Engineer: What surface does this 73-residue minibinder cover on its target, the E3 ubiquitin-protein ligase RNF180-like from Proctotrupomorpha?

Target sequence: MPAKITEIKCKRCRNLLFTEEVSPSLTAHGQVIGAGARNTKCNSDVQEDCLYLAEDNMPDWIHEVVDRENWIRGKLYCPLCHARIGSFDFVSPKKCNCGEYVPPPIRITYSKVDTPHR

Starting binder: QRFSEEEQALLDLLLRAFKEFVEDSGYREKADEILREAVENEEFREYLREGDKGKLIKYFRERMLAWLKKENQ

Predicted structure:
């Protein structure tokens, strides 16, 4: 079957933010969303409204923001309309209620984007 | 080991960036140990010469996370 290209767009202006072929959307525990595997049962309410990106595959425009912030922490805004869409933090990993250190360093808020995963 | 002025600034950035994390957790000694090992690592030295902040932060973050996972076992 041909690979499906899933686009994640800004909810306010519909600007393309990234494609999952290039920048896979991850759960708080680093698993690819939509891969069919559901081996984790973490029920943390704190993590219910975000998808995550790994630093290895981040979109170029996010990489530019991260570089400007010296890879520490910061906020992410849609590059076209400047709506707040997420944040990043490379230096202060958080602990999930399940006991593991999560999330991946880049967080995108579901309510700020159009994605098939919700 | 002698580092250029630019390399020393990057090492200082790395330590400052993780200061908040280690202060609250009490892991300063481990962070210092990871840094001491990193400066002897050829791959890390290459990143330092290149001035690649992302790879430096990633290198350090991965080792801190690996250690934190062991501490929680």
């Amino acid at each position: 079957m041909p690979a499906k290209i899933t686009e994640i767009k800004c909810k306010r202006c519909r600007n393309l933010l990234f494609t999952e072929e290039v920048s896979p959307s991850l759960t708080a525990h680093g698993q690819v969303i939509g891969a069919g595997a559901r081996n984790t049962k973490c029920n943390s309410d704190v993590q219910e409204d975000c998808l995550y990106l790994a630093e290895d595959n981040m979109p170029d425009w996010i990489h530019e923001v991260v570089d400007r912030e010296n890879w520490i922490r910061g906020k992410l805004y849609c590059p076209l309309c400047h709506a707040r869409i997420g944040s990043f933090d490379f230096v202060s990993p958080k602990k999930c209620n399940c006991g593991e250190y999560v999330p991946p360093p880049i967080r995108i808020t579901y309510s700020k984007v159009d994605t098939p995963h919700r | 080991q002698r580092f250029s002025e630019e390399e020393q600034a990057l090492l200082d950035l790395l330590l400052r960036a993780f200061k908040e994390f280690v202060e609250d957790s009490g892991y300063r000694e481990k962070a210092d140990e990871i840094l001491r090992e990193a400066v002897e690592n050829e791959e890390f030295r290459e990143y330092l010469r290149e001035g690649d902040k992302g790879k430096l932060i990633k290198y350090f973050r991965e080792r801190m996370l690996a250690w934190l996972k062991k501490e929680n076992q």

Analyst: Mostly loops. Binder helices 1 and 4 lie against the target's Asn70 to Arg73 stretch and its largely nonpolar Phe90 to Pro93 segment. All structures and outcomes here are computed predictions, untested by experiment.

Engineer: Pick the word for Phe21Ala/Glu40Gln binding: stronger or weaker?

Analyst: Much stronger, as predicted, so this candidate becomes the incumbent, the design that further changes build on. In helix 1, Phe21 touches target Ser92 and Pro93, whereas Ala21 meets Val91. Binder Val22 and Tyr27 now reach that loop, although Glu20 loses its salt bridge to target Arg73. Removing bulk may let the loop settle closer, but Glu40Gln, despite making no steady contact, could contribute.

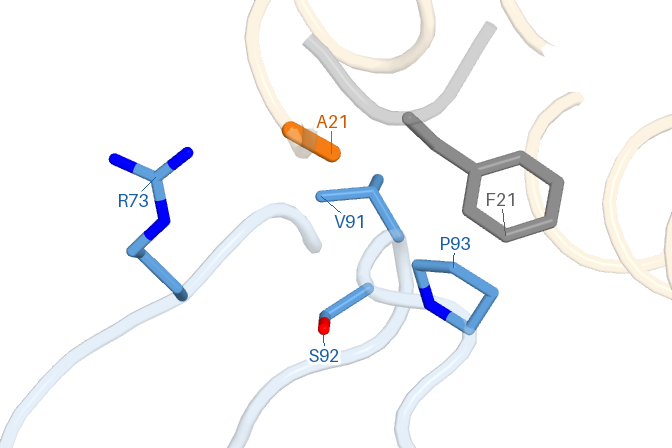
Phe21Ala, with the old side chain gray, the new orange, and target Arg73, Val91, Ser92 and Pro93 blue. The close-ups each come from a single predicted structure, whose polar contacts are dashed; only those that persist from model to model count as bonds in the text.

Engineer: Following Arg61Leu, how does the binder compare with the incumbent?

Analyst: It is predicted to bind far worse. Arg61, on helix 4, hydrogen-bonds to the backbone of target Phe90 and Pro103. Leucine's side chain cannot, which may explain the loss, though its placement is too uncertain to interpret.

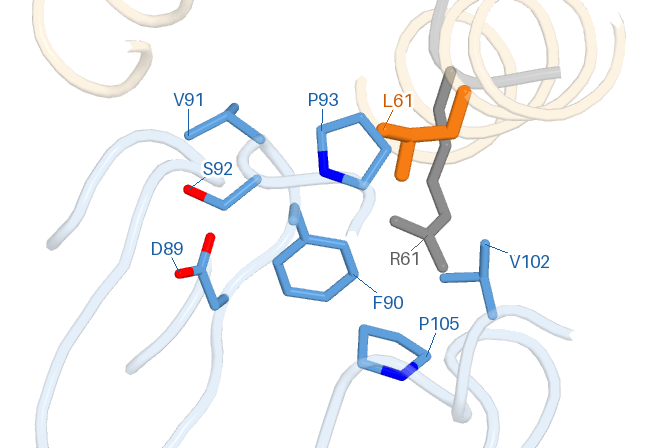
Arg61Leu with target Asp89 through Pro93, Val102 and Pro105.

Engineer: Does Leu65Ile strengthen or weaken the complex?

Analyst: It strengthens the modelled complex and is kept. Leu65 has no steady contact, while Ile65 rests against target Pro93 and Val102, suggesting its branching suits this nonpolar patch. Along helix 4, Met64 gains target Pro93 and Leu68 a backbone hydrogen bond to target Lys95, while binder Val22 and Tyr27 leave Pro93.

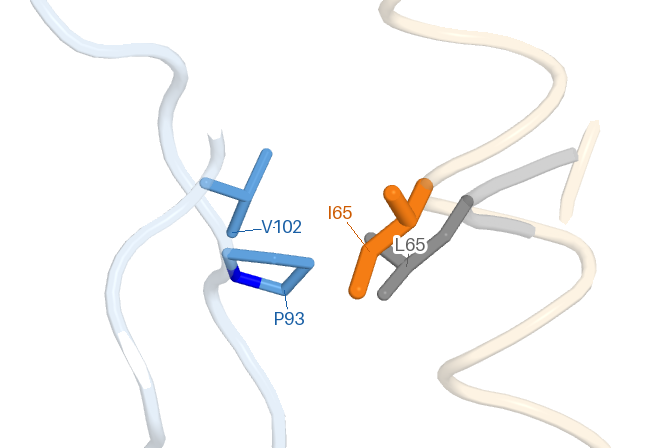
Leu65Ile with target Pro93 and Val102.

Engineer: Tell me what Leu13Ile/Phe18Tyr does to affinity.

Analyst: It lowers predicted affinity. Both helix 1 positions lose their packing, Leu13 against target Asn70 and Phe18 against target Val91. New polar contacts elsewhere apparently fail to compensate, and either change could be responsible.

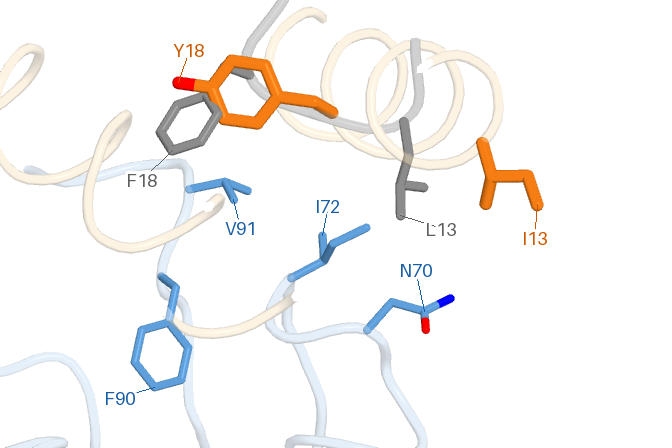
Leu13Ile/Phe18Tyr with target Asn70, Ile72, Phe90 and Val91.

Engineer: Is binding stronger or weaker with Lys69Asn?

Analyst: Much weaker, by prediction. Lys69, late in helix 4, only grazes target Lys95 and Glu100. Asn69 packs against target Tyr101 and bonds to its backbone, but binder Met64, Ile65 and Leu68 lose their respective contacts with Pro93, Val102 and Lys95. Whether that trade causes the drop is unclear.

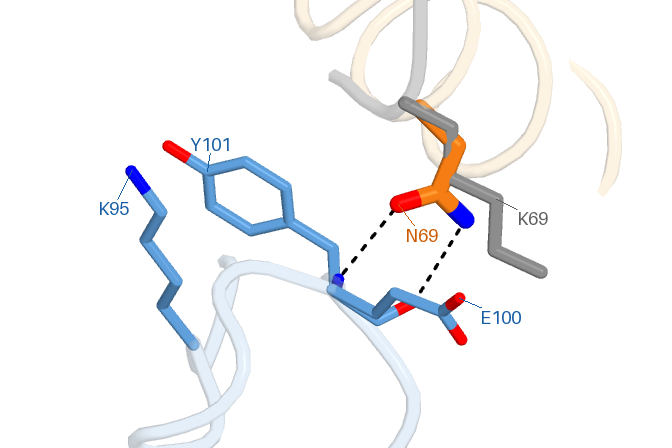
Lys69Asn with target Lys95, Glu100 and Tyr101.

Engineer: How does Gly54Val compare with the incumbent?

Analyst: Its computed binding is far worse. Gly54 in helix 4 just brushes target Trp71; valine packs against it, while binder Ala21 loses target Ser92. The added bulk may prop the helix away from its preferred position.

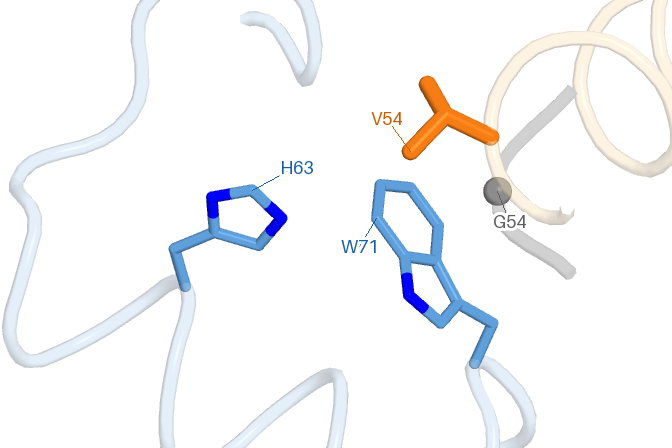
Gly54Val with target His63 and Trp71.

Engineer: Does Tyr27His strengthen or weaken the complex?

Analyst: It weakens the predicted complex. Tyr27 reaches from helix 2 to hydrogen-bond with the backbone of target Val91. Histidine, perhaps too short, makes no steady contact, and binder Ala21 again loses target Ser92.

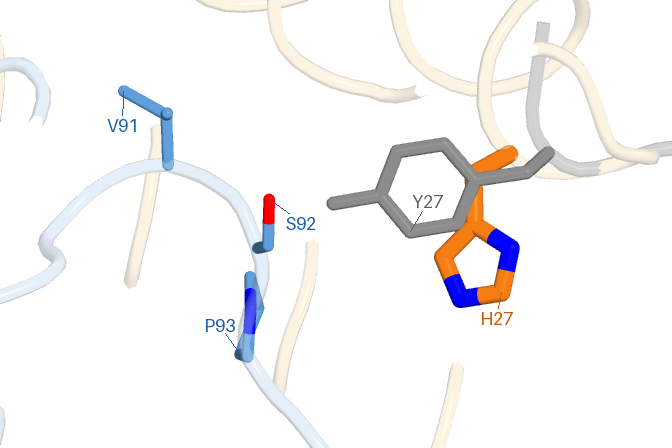
Tyr27His with target Val91, Ser92 and Pro93.

Engineer: What does Lys58Met do to affinity?

Analyst: It raises computed affinity, giving a new incumbent. This helix 4 position trades a salt bridge with target Asp56 for packing against Glu55, Trp71 and Phe90. Flexible, nonpolar methionine plausibly suits those aromatic rings. Binder Arg61 also gains a hydrogen bond to the backbone of target Asp89.

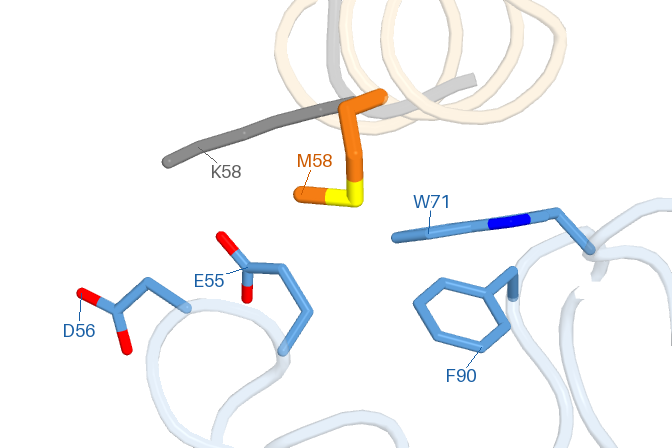
Lys58Met with target Glu55, Asp56, Trp71 and Phe90.

Engineer: Stronger or weaker for Asp24Lys?

Analyst: Weaker, in the prediction. Neither residue at this binder loop position steadily touches the target, yet Ala21 loses target Ser92 and Tyr27 its bond to target Val91. The charge reversal presumably acts indirectly.

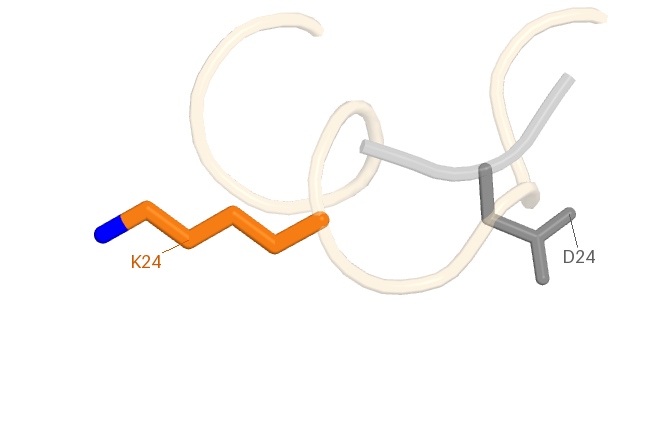
Asp24Lys, with the old binder overlaid on the new pose and no target residue near enough to draw.

Engineer: Following Lys69Asn, now alongside Met58, how does binding compare?

Analyst: It is predicted to be comparable, so the incumbent stays. Asn69 again engages target Tyr101, and the contacts with target Val102 and Lys95 again go, so those losses alone cannot explain the earlier drop. Binder Leu68 now also meets Tyr101, possibly compensating.

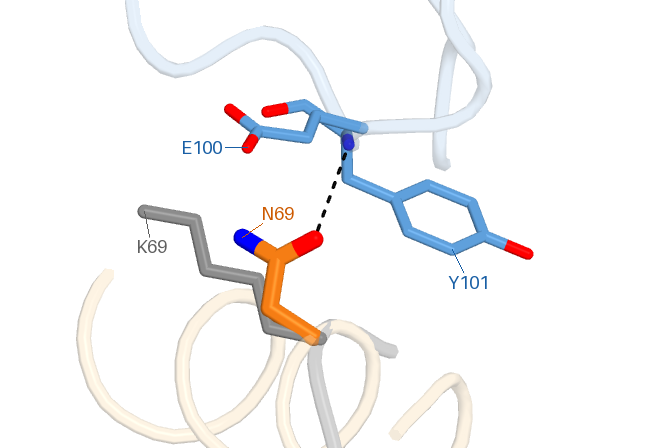
Lys69Asn with target Glu100 and Tyr101.

Engineer: Does Met58Arg strengthen or weaken the complex?

Analyst: It weakens the modelled complex. Arginine forms salt bridges with target Glu55 and Asp56, but methionine's packing disappears, as does binder Arg61's bond to target Asp89. As with lysine, pairing charges here seems worth less than covering the rings.

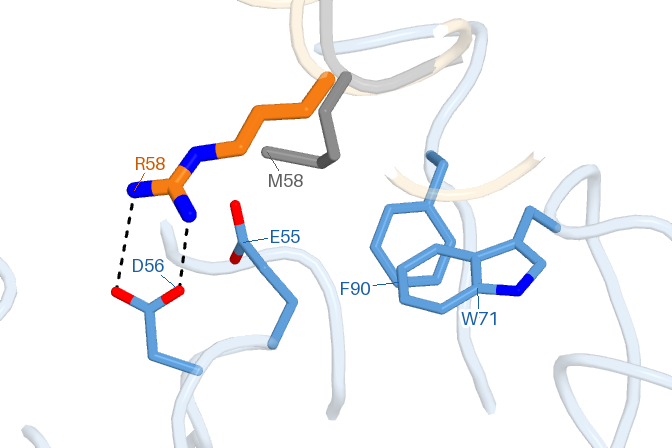
Met58Arg with target Glu55, Asp56, Trp71 and Phe90.

Engineer: Tell me what Arg61Glu does to affinity.

Analyst: Predicted affinity falls sharply. Arg61 bonds to the backbone of target Asp89, Phe90 and Pro103 and lies against Phe90 and Pro105. Glutamate merely skims Phe90, and its negative charge probably sits badly among backbone carbonyls.

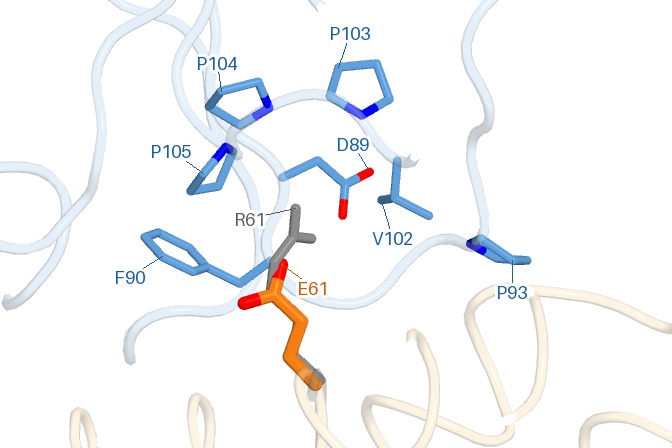
Arg61Glu with target Asp89, Phe90, Pro93 and Val102 through Pro105.

Engineer: Pick the word for Ser25Met: stronger or weaker?

Analyst: Neither; expected binding is about equal, and serine stays. Neither side chain makes a lasting target contact from this helix 2 position.

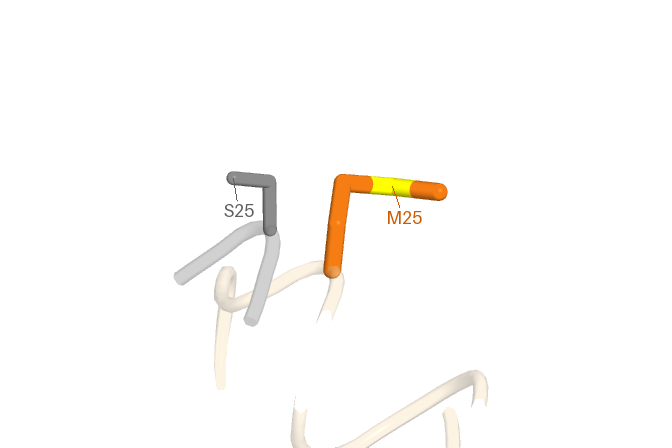
Ser25Met, with no target residue near enough to draw.

Engineer: How does Lys53Arg/Arg61Met compare with the incumbent?

Analyst: This candidate is predicted to bind far worse. Arg53 in helix 4 retains target Asn70 and adds a bond to the backbone of Asp67. Met61 lies along target Val91 to Pro93 without arginine's hydrogen bonds. The earlier single changes make position 61 the likelier cause, though Lys53Arg is not isolated.

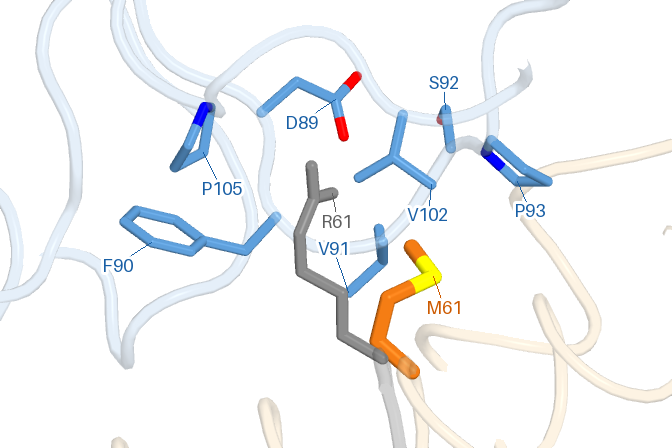
Arg61Met with target Asp89 through Pro93, Val102 and Pro105.

Engineer: Does Ala21Ser/Glu42Pro strengthen or weaken the complex?

Analyst: Neither, as modelled, and the pair is dropped. Ser21 preserves packing against target Val91 and Ser92 and adds a hydrogen bond to Val91's backbone, which may only repay the cost of burying a hydroxyl. Position 42, in helix 3, has no steady contact either way.

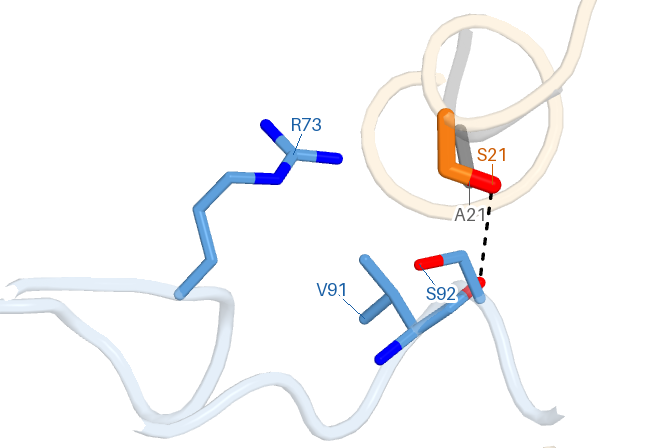
Ala21Ser with target Arg73, Val91 and Ser92.

Engineer: What does Lys70Ala do to affinity?

Analyst: It leaves predicted affinity about unchanged and is not kept. Binder position 70, near the end of helix 4, holds no target contact with either side chain.

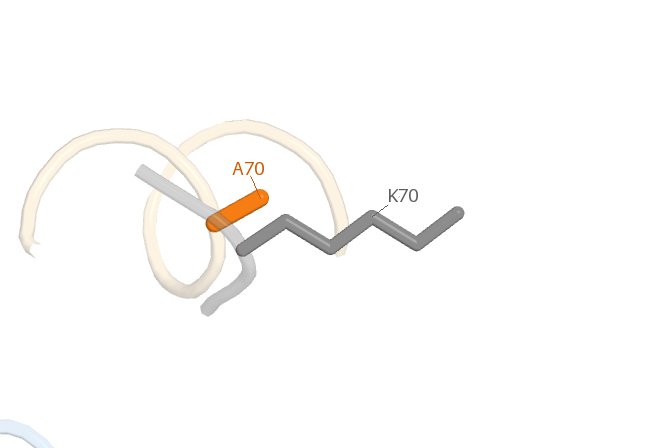
Lys70Ala, with no target residue near enough to draw.

Engineer: Is Phe18Ile stronger or weaker?

Analyst: About equal in predicted binding, so Phe18 stays. Its packing against target Val91 becomes glancing contact with Ile72 and Val91. Binder Ala21, Val22 and Tyr27 find new packing that may compensate. Tyr27 loses its hydrogen bond, so that bond is not always essential.

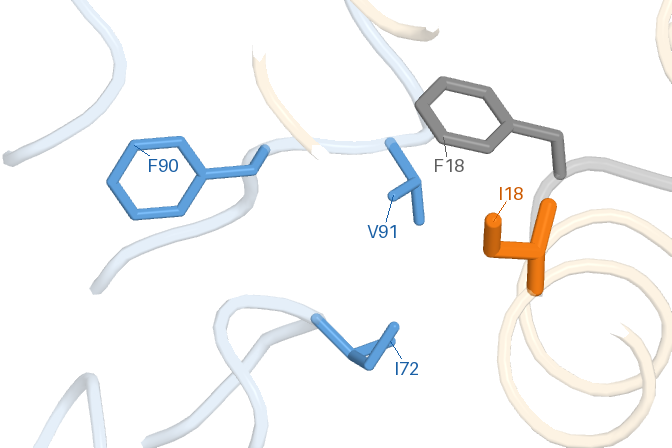
Phe18Ile with target Ile72, Phe90 and Val91.

Engineer: Following Ala21Thr/Leu68Lys, how does the binder compare?

Analyst: It is expected to bind worse. Position 21 shifts from target Val91 and Ser92 to Arg73. Lys68 keeps the backbone bond to target Lys95 but loses leucine's packing against Pro93. Either loss could matter.

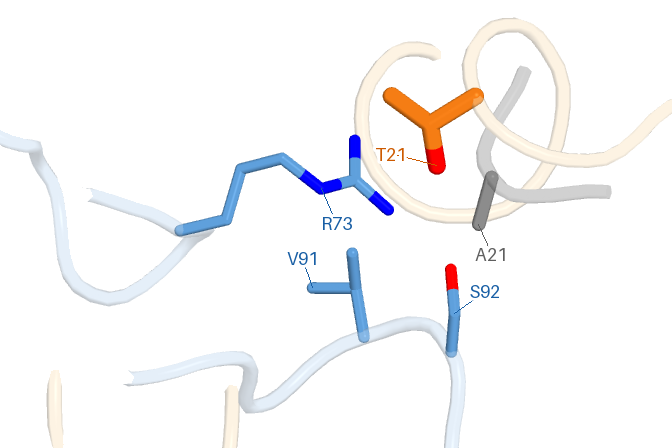
Ala21Thr with target Arg73, Val91 and Ser92.

Engineer: Which design is best overall?

Analyst: The one carrying Phe21Ala/Glu40Gln/Lys58Met/Leu65Ile. It is predicted to bind far better than the start, with a confidently modelled interface.

Final binder: QRFSEEEQALLDLLLRAFKEAVEDSGYREKADEILREAVQNEEFREYLREGDKGKLIMYFRERMIAWLKKENQ

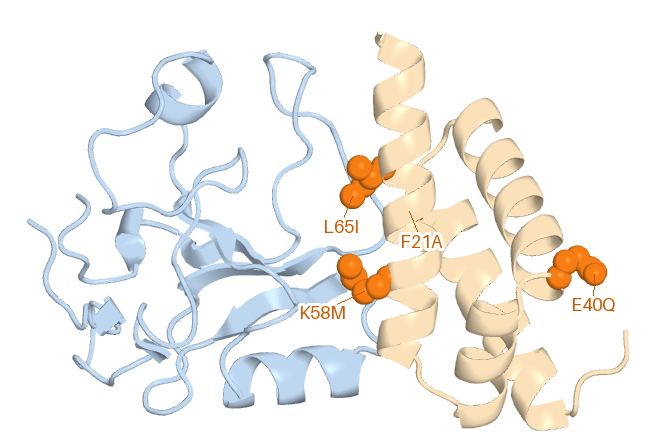
The final complex, target pale blue and binder pale orange, with side chains that differ from the start as orange spheres.

Engineer: What does this target want from a binder?

Analyst: The predictions favor an interface carried by helix 4. Arg61 bonds to the target's backbone, and every candidate replacing it fares far worse. Around it they favor nonpolar packing, with Met58 on target Trp71 and Phe90, and Ile65 on target Pro93 and Val102. Binder Ile57 and Leu68 extend those patches, Lys53 bonds to target Asn70, and Gly54 seems to leave needed room.

Beside the target's Val91 loop, they favor a small binder residue at 21, alanine or serine, though that evidence comes from paired changes. Tyrosine is preferred to histidine at 27, and either phenylalanine or isoleucine serves at 18. They argue against valine at 54, positive charge at 58 or 24, and asparagine at 69, which is neutral at best.